Engineer: The target is the molybdopterin synthase sulfur carrier subunit from the Terrabacteria group: MVTLRLFASVREIAGQNQIDFHAQTVGEVIQLAVEKFGTDFASILPVCRIWVNGNPAHEDDEVFDGDEVAILPPVSGGA

The starting nanobody is: QVQLQESGGGLVQAGGSLRLSCAASGNTSILVNMGWYRQAPGKEREFVAAISRGGNTLYADSVKGRFTISRDNAKNTVYLQMNSLKPEDTAVYYCASLLYGYWGQGTQVTVSS

Backbone model:
């Protein structure tokens, strides 16, 4: 199982701070999250960054059991 | 760097069809989950459809059953077949990666009643 961590506005839209998925790539984690959390979540993703275990990642990167994927919205003080 | 270019927009009467294309160039190996978004005047951008590299799809409820997203990985192109178009489908349609904010410039779709 891979843990997806959700922060700030992403967490607020999803309604939770983490979720576990069975996935083999970052891209699969994102696909499952979009299916789970719906269109508001899908709308903000293009402005977010993805980390795996604290390092920048790409969607084609592999993930393994125990990995932590983080979705990080832009840091902004705006309204 | 990745570049996305949409084409296929235009004016169509209600009930009609259009097919949008999104050609990707550059470092396309990072383009795994691709999607279409749309923005009507005075409205927020909304999600339309997404497709994974493996062909798994997701649709917004407002387009499910009428729109079909597909991709040709060998050509690095994503398509949106839009059938049974309604005036409320009028918007600028954007091809995008679901992550990292790679966006096309948009193509206008106008559905007249």
């Amino acid at each position: 199982m891979v843990t997806l961590r959700l922060f700030a506005s992403v967490r607020e839209i999803a309604g939770q701070n983490q979720i576990d998925f069975h996935a083999q790539t970052v891209g699969e984690v994102i696909q499952l999250a979009v299916e789970k959390f719906g269109t508001d979540f899908a709308s903000i993703l293009p402005v977010c960054r993805i980390w795996v275990n604290g390092n920048p990642a790409h969607e084609d990167d592999e993930v393994f059991d125990g990995d932590e994927v983080a979705i990080l919205p832009p840091v902004s003080g705006g309204a | 760097q990745v570049q996305l270019q949409e084409s296929g927009g235009g004016l169509v009467q209600a009930g009609g069809s259009l097919r949008l294309s999104c050609a990707a160039s550059g470092n396309t190996s990072i383009l795994v989950n691709m999607g279409w978004y749309r923005q009507a005047p005075g409205k927020e951008r909304e999600f339309v459809a997404a497709i994974s590299r493996g062909g798994n799809t997701l649709y917004a409820d407002s387009v499910k059953g009428r729109f079909t997203i597909s991709r040709d990985n060998a050509k690095n192109t994503v398509y949106l077949q839009m059938n049974s178009l309604k005036p409320e489908d009028t918007a600028v349609y954007y091809c995008a990666s679901l992550l990292y904010g790679y966006w096309g410039q948009g193509t206008q779709v106008t559905v007249s009643s």

How does it sit?

Analyst: All structures and binding effects here are computed, not measured. Numbering is sequential along each chain, without an antibody scheme. In CDR1, Asn33 hydrogen-bonds to target Glu59 and the backbone of target Gly27. CDR2 meets target Gln31 and Val34, while CDR3 covers a hydrophobic patch of target Ile30, Leu45 and Ile50. Framework residues Tyr37, Phe47 and Trp103 lie along target Thr39, Ala42 and Pro46.

Engineer: The binder's own Ile30, in CDR1, grazes target Glu59. What does Ile30Arg do?

Analyst: It ranks about level with the start, our reference. Arginine hydrogen-bonds to target His58, without evident benefit.

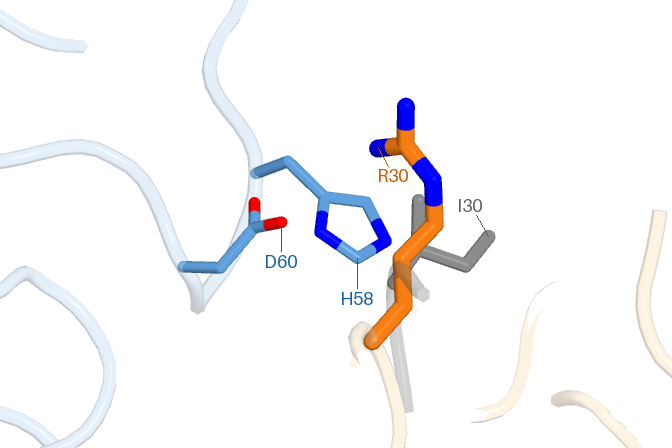
Ile30Arg near target His58 and Asp60, with the old side chain gray, the new orange and target residues blue. In every panel, a dashed line is a polar contact in that particular model; the description keeps to bonds found in a majority of the models.

Engineer: And Asn33Gln, lengthening the side chain bonded to target Gly27 and Glu59?

Analyst: It is predicted to bind more weakly, with no reliable pose. The extra methylene may misalign the amide.

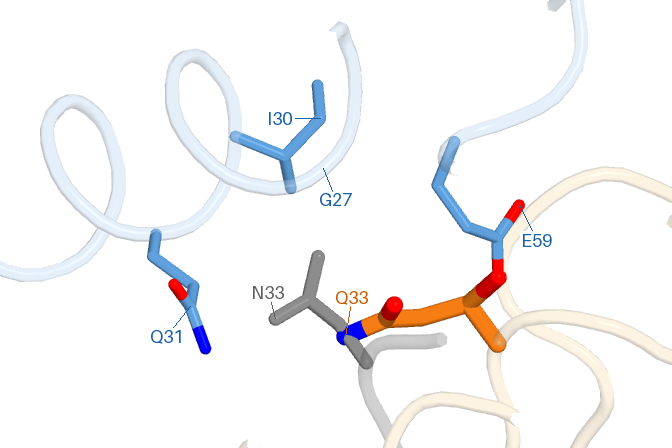
Asn33Gln beside target Gly27 and Glu59.

Engineer: In CDR3, Leu99 contacts the hydrophobic patch, while Tyr100 touches target His58 and bonds to target Ala57's backbone. What about Leu99Val/Tyr100Gly?

Analyst: This mutant ranks far higher and becomes the reference. Valine keeps leucine's partners, glycine grazes target Cys48, and binder Ser29 gains a hydrogen bond to target Asp60. Less bulk may let the loops settle, though neither substitution can be credited alone.

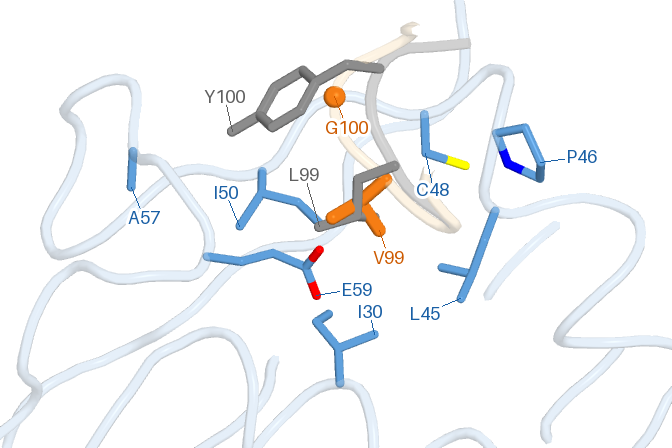
Leu99Val/Tyr100Gly among target Leu45, Cys48, Ile50 and Ala57.

Engineer: Neighboring Leu98 rests against target Leu45. How does Leu98Ile fare?

Analyst: It is predicted to diminish binding. Isoleucine still touches Leu45, so the contacts don't explain it; branching nearer the backbone may fit less well.

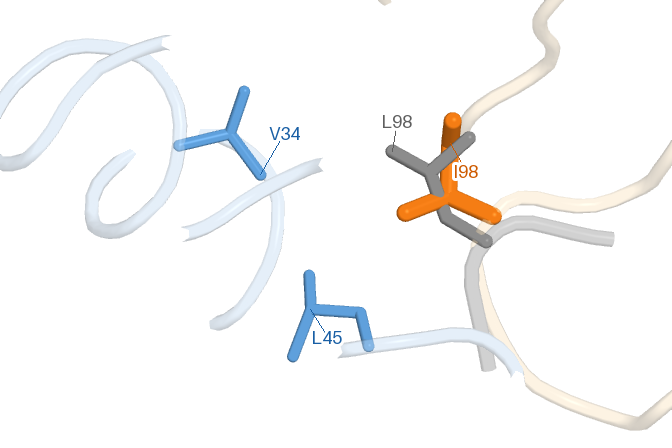
Leu98Ile near target Val34 and Leu45.

Engineer: Binder Val32 and Asn33 both contact target Gly27 and Glu59. What happens with Val32Arg/Asn33Arg?

Analyst: It ranks far lower and cannot be placed confidently. Despite the acidic target residues nearby, two long cations probably crowd this close approach.

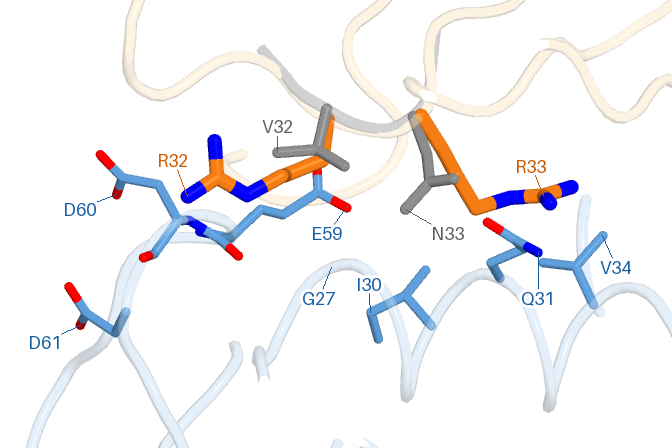
Val32Arg/Asn33Arg laid onto the reference pose, near target Gly27, Glu59 and Asp60.

Engineer: What about the smaller Asn33Ser, where asparagine bridges target Gly27 and Glu59?

Analyst: It is predicted to bind much more weakly, and its pose is uncertain. Serine can hydrogen-bond, but is probably too short to span both partners.

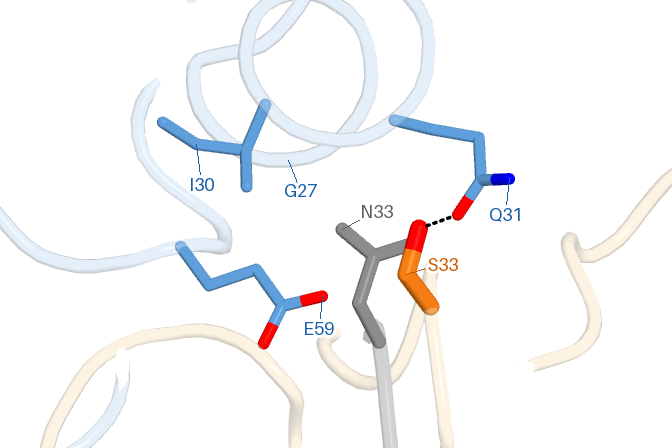
Asn33Ser with target Gly27, Gln31 and Glu59.

Engineer: Leu58 in CDR2 touches target Val34, Gly38 and Thr39, and binder Gly100 skims target Cys48. What of Leu58Phe/Gly100Asp?

Analyst: Predicted binding is about unchanged, so the reference stays. Phenylalanine trades target Thr39 for Glu35, and aspartate makes little contact. Binder Gly101 gains a backbone hydrogen bond to target Pro46 while Ser29 loses its bond, so gains and losses may cancel.

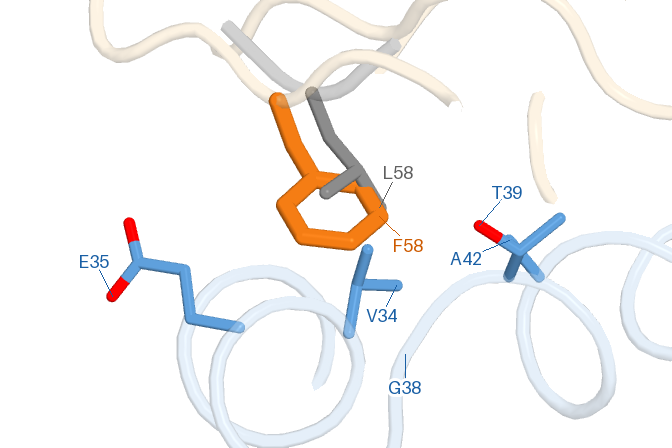
Leu58Phe against target Val34, Glu35 and Gly38.

Engineer: And Asn33Lys, replacing the amide bonded to target Gly27 and Glu59 with a positive charge?

Analyst: That ranks far lower, without a dependable pose. A possible salt bridge apparently cannot replace the short amide's geometry.

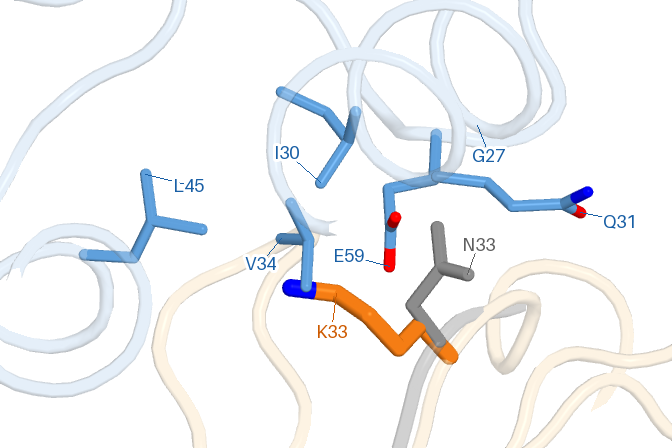
Asn33Lys laid onto the reference pose, near target Gly27 and Glu59.

Engineer: Binder Val99 touches target Ile30, Leu45, Ile50 and Glu59. How does Val99Ser compare?

Analyst: It ranks about the same, and valine stays. Serine keeps the Ile50 contact and hydrogen-bonds to Glu59, perhaps offsetting the lost hydrophobic packing.

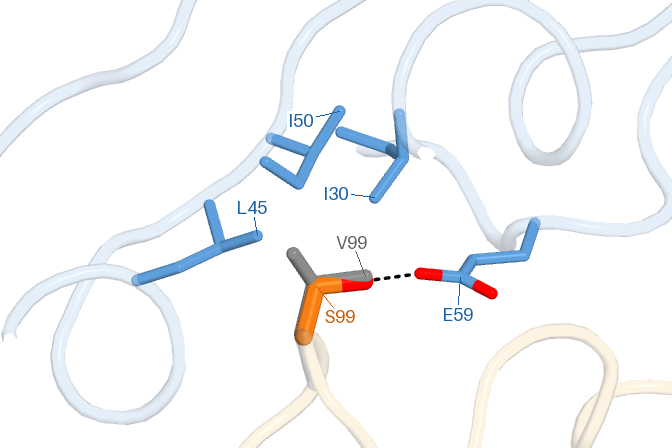
Val99Ser among target Leu45, Ile50 and Glu59.

Engineer: Binder Ile30 now leans on target His58. What does Ile30Ala do?

Analyst: Predicted binding hardly moves. Alanine only brushes target Glu59 and Asp60, suggesting that the His58 contact is dispensable.

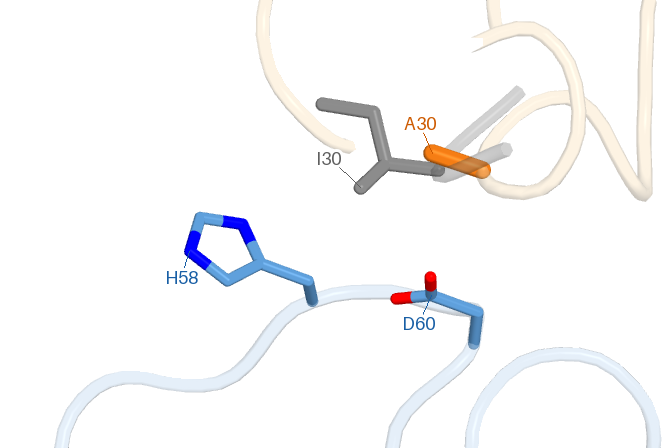
Ile30Ala near target His58 and Asp60.

Engineer: What about Asn33Arg/Gly100His, changing the bridge between target Gly27 and Glu59 and the glycine near target Cys48?

Analyst: It is predicted to diminish binding sharply, with neither residue placed reliably. Losing Asn33 could suffice, so histidine's effect is unknown.

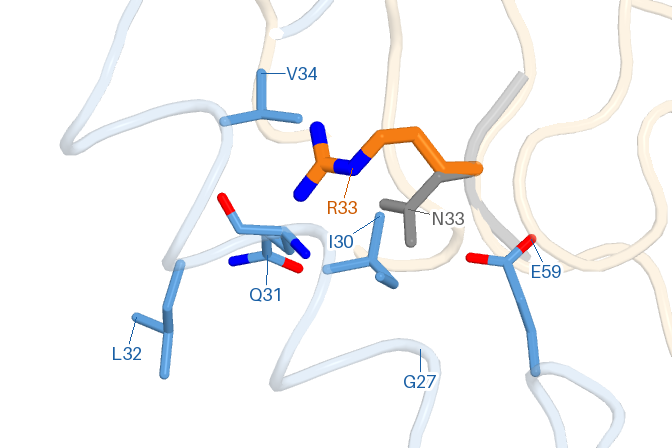
Asn33Arg laid onto the reference pose, near target Gly27, Gln31 and Glu59.

Engineer: In CDR3, Ser97 grazes target Pro46 and Leu98 meets target Leu45. And Ser97Asn/Leu98Thr?

Analyst: The pair ranks far lower. Both new residues make only glancing contacts, and binder Ser52 loses a hydrogen bond to target Gln31. Losing leucine's packing probably contributes.

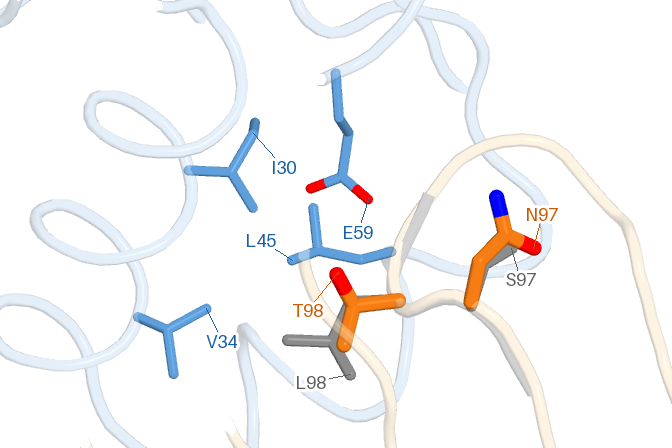
Ser97Asn/Leu98Thr near target Ile30, Leu45 and Glu59.

Engineer: Ile30Asn/Asn33Val changes the binder's contact with target His58 and its bridge between target Gly27 and Glu59. The result?

Analyst: It is predicted to bind far more weakly, with no trustworthy pose. Position 30 tolerates other substitutions, so suspicion falls on valine, whose side chain cannot hydrogen-bond.

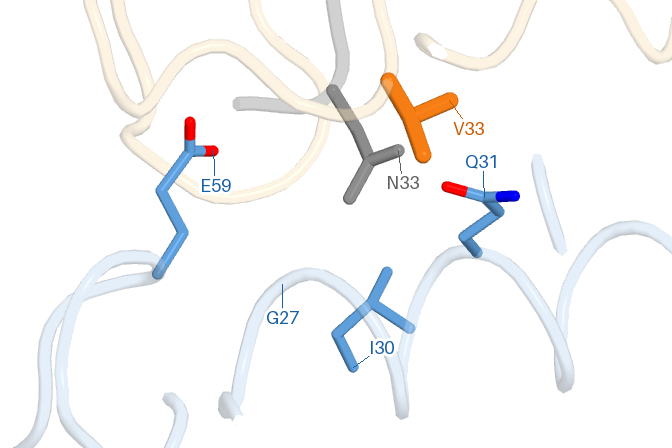
Asn33Val beside target Gly27 and Glu59.

Engineer: Val32 in CDR1 lies against target Gly27 and Glu59. What does Val32Tyr do?

Analyst: It is predicted to boost binding and becomes the reference. Tyrosine keeps both partners, reaches target Glu28 and has a backbone hydrogen bond with Glu59. Binder Asn56 also gains contact with target Glu35. The broad ring probably helps by covering more of the target helix.

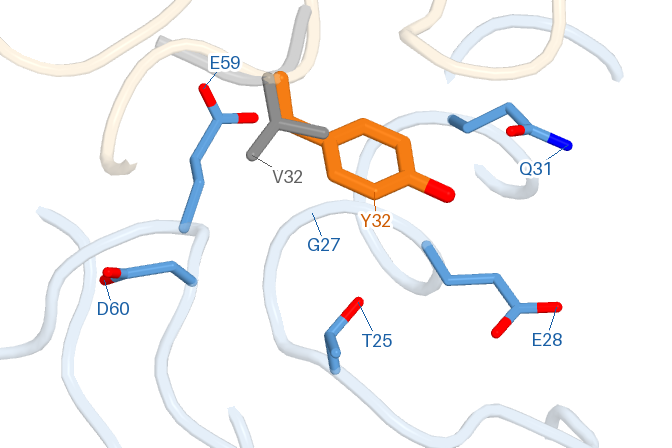
Val32Tyr with target Gly27, Glu28 and Glu59.

Engineer: Binder Leu98 and Val99 share the hydrophobic patch around target Leu45. What about Leu98Trp/Val99Trp?

Analyst: It ranks far lower, and its placement is unclear. Two indole rings are probably more than the patch can accommodate.

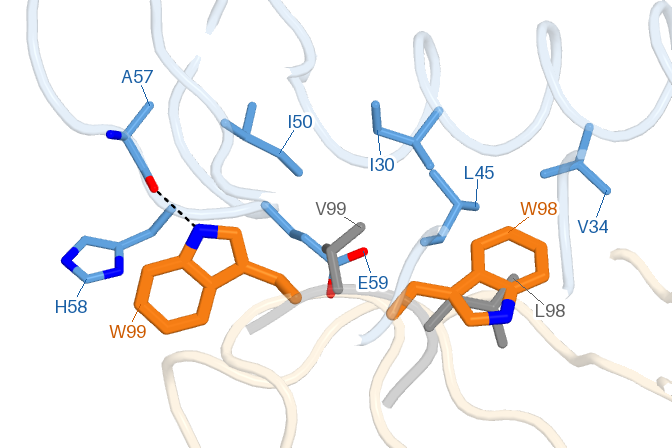
Leu98Trp/Val99Trp among target Ile30, Leu45 and Ile50.

Engineer: Ser52 in CDR2 bonds to target Gln31, and binder Asn33 still bridges target Gly27 and Glu59. How does Asn33Ser/Ser52Asp fare?

Analyst: It is predicted to bind much more weakly, with no settled pose. Asn33Ser alone already costs heavily, so this says little about aspartate.

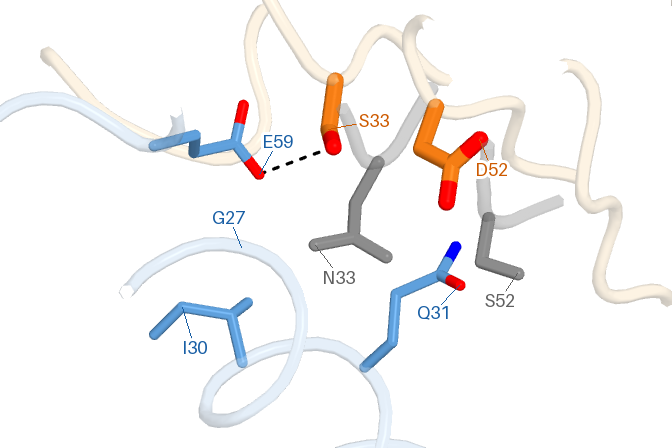
Asn33Ser/Ser52Asp near target Gly27, Gln31 and Glu59.

Engineer: Gly101 in CDR3 just brushes target Pro46. And Gly101Phe?

Analyst: That mutant ranks lower. The ring only skims target Cys48, while CDR1 loses its contact with target His58 and hydrogen bonds to target Asp60 and Glu59. Bulk here may shift the whole binder.

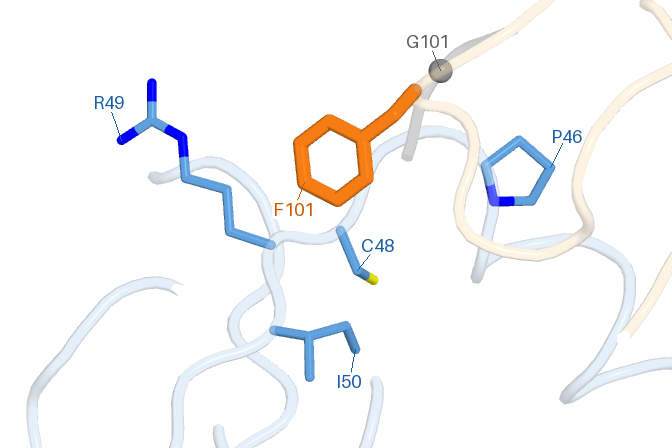
Gly101Phe near target Pro46 and Cys48.

Engineer: Binder Tyr32 covers target Gly27, Glu28 and Glu59, beside the Asn33 bridge. What of Tyr32Thr/Asn33Ile?

Analyst: It is predicted to diminish binding greatly and has no reliable pose. Removing both ring and amide probably strips CDR1 of its hold.

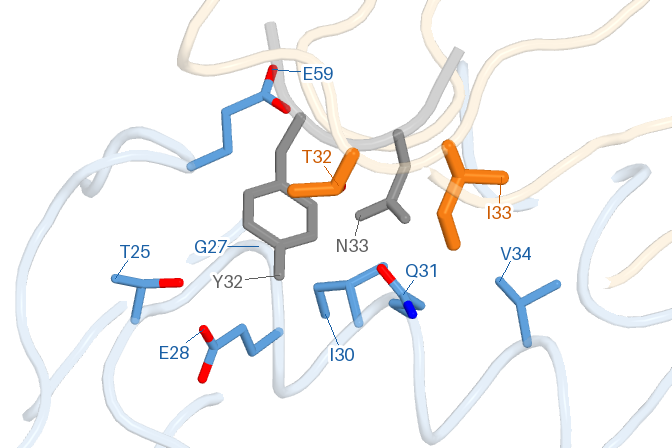
Tyr32Thr/Asn33Ile with target Gly27, Glu28 and Glu59.

Engineer: And Val99Ile, where valine touches the hydrophobic patch and target Glu59?

Analyst: It ranks level with the reference, which stays. Isoleucine exchanges target Leu45 for Cys48, apparently an even trade.

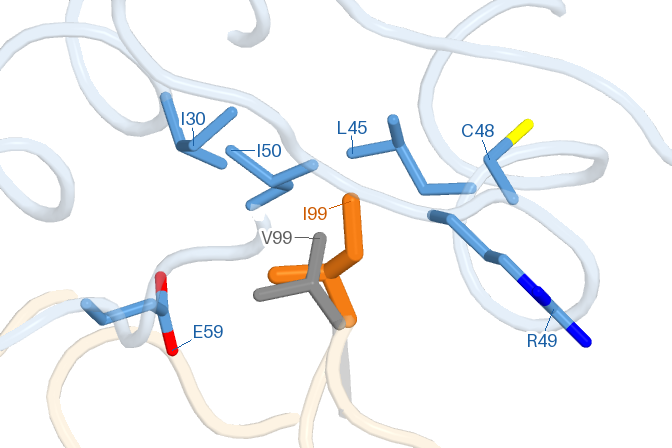
Val99Ile among target Leu45, Cys48 and Ile50.

Engineer: Which design comes out best?

Analyst: Val32Tyr/Leu99Val/Tyr100Gly, which ranks far higher than the start, with moderate confidence in its predicted interface: QVQLQESGGGLVQAGGSLRLSCAASGNTSILYNMGWYRQAPGKEREFVAAISRGGNTLYADSVKGRFTISRDNAKNTVYLQMNSLKPEDTAVYYCASLVGGYWGQGTQVTVSS

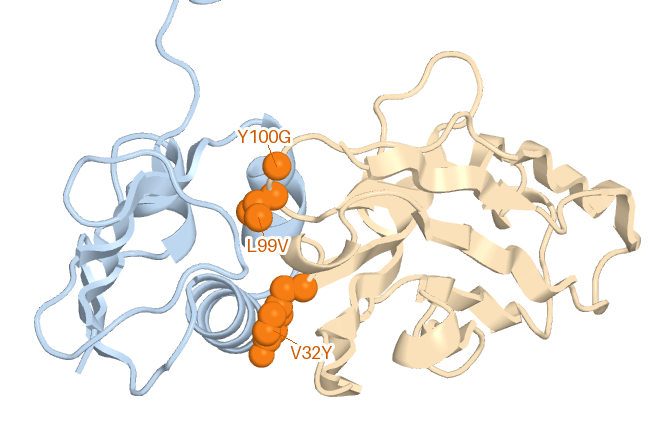
The final complex, target pale blue and binder pale orange, with side chains that differ from the start as orange spheres.

Engineer: What does this target want from a binder?

Analyst: The predictions favor asparagine at binder position 33, bridging target Gly27 and Glu59; every mutant replacing it ranks lower. Beside it they favor tyrosine at 32, reaching target Glu28. In CDR3 they favor leucine at 98 against target Leu45, and a modest side chain at 99 together with glycine at 100. Valine, serine and isoleucine rank alike at 99, and binder position 30 is also permissive. The framework contacts persist but are untested. Avoid long cations at 33, branching near the backbone at 98, paired tryptophans at 98 and 99, and a bulky ring at 101.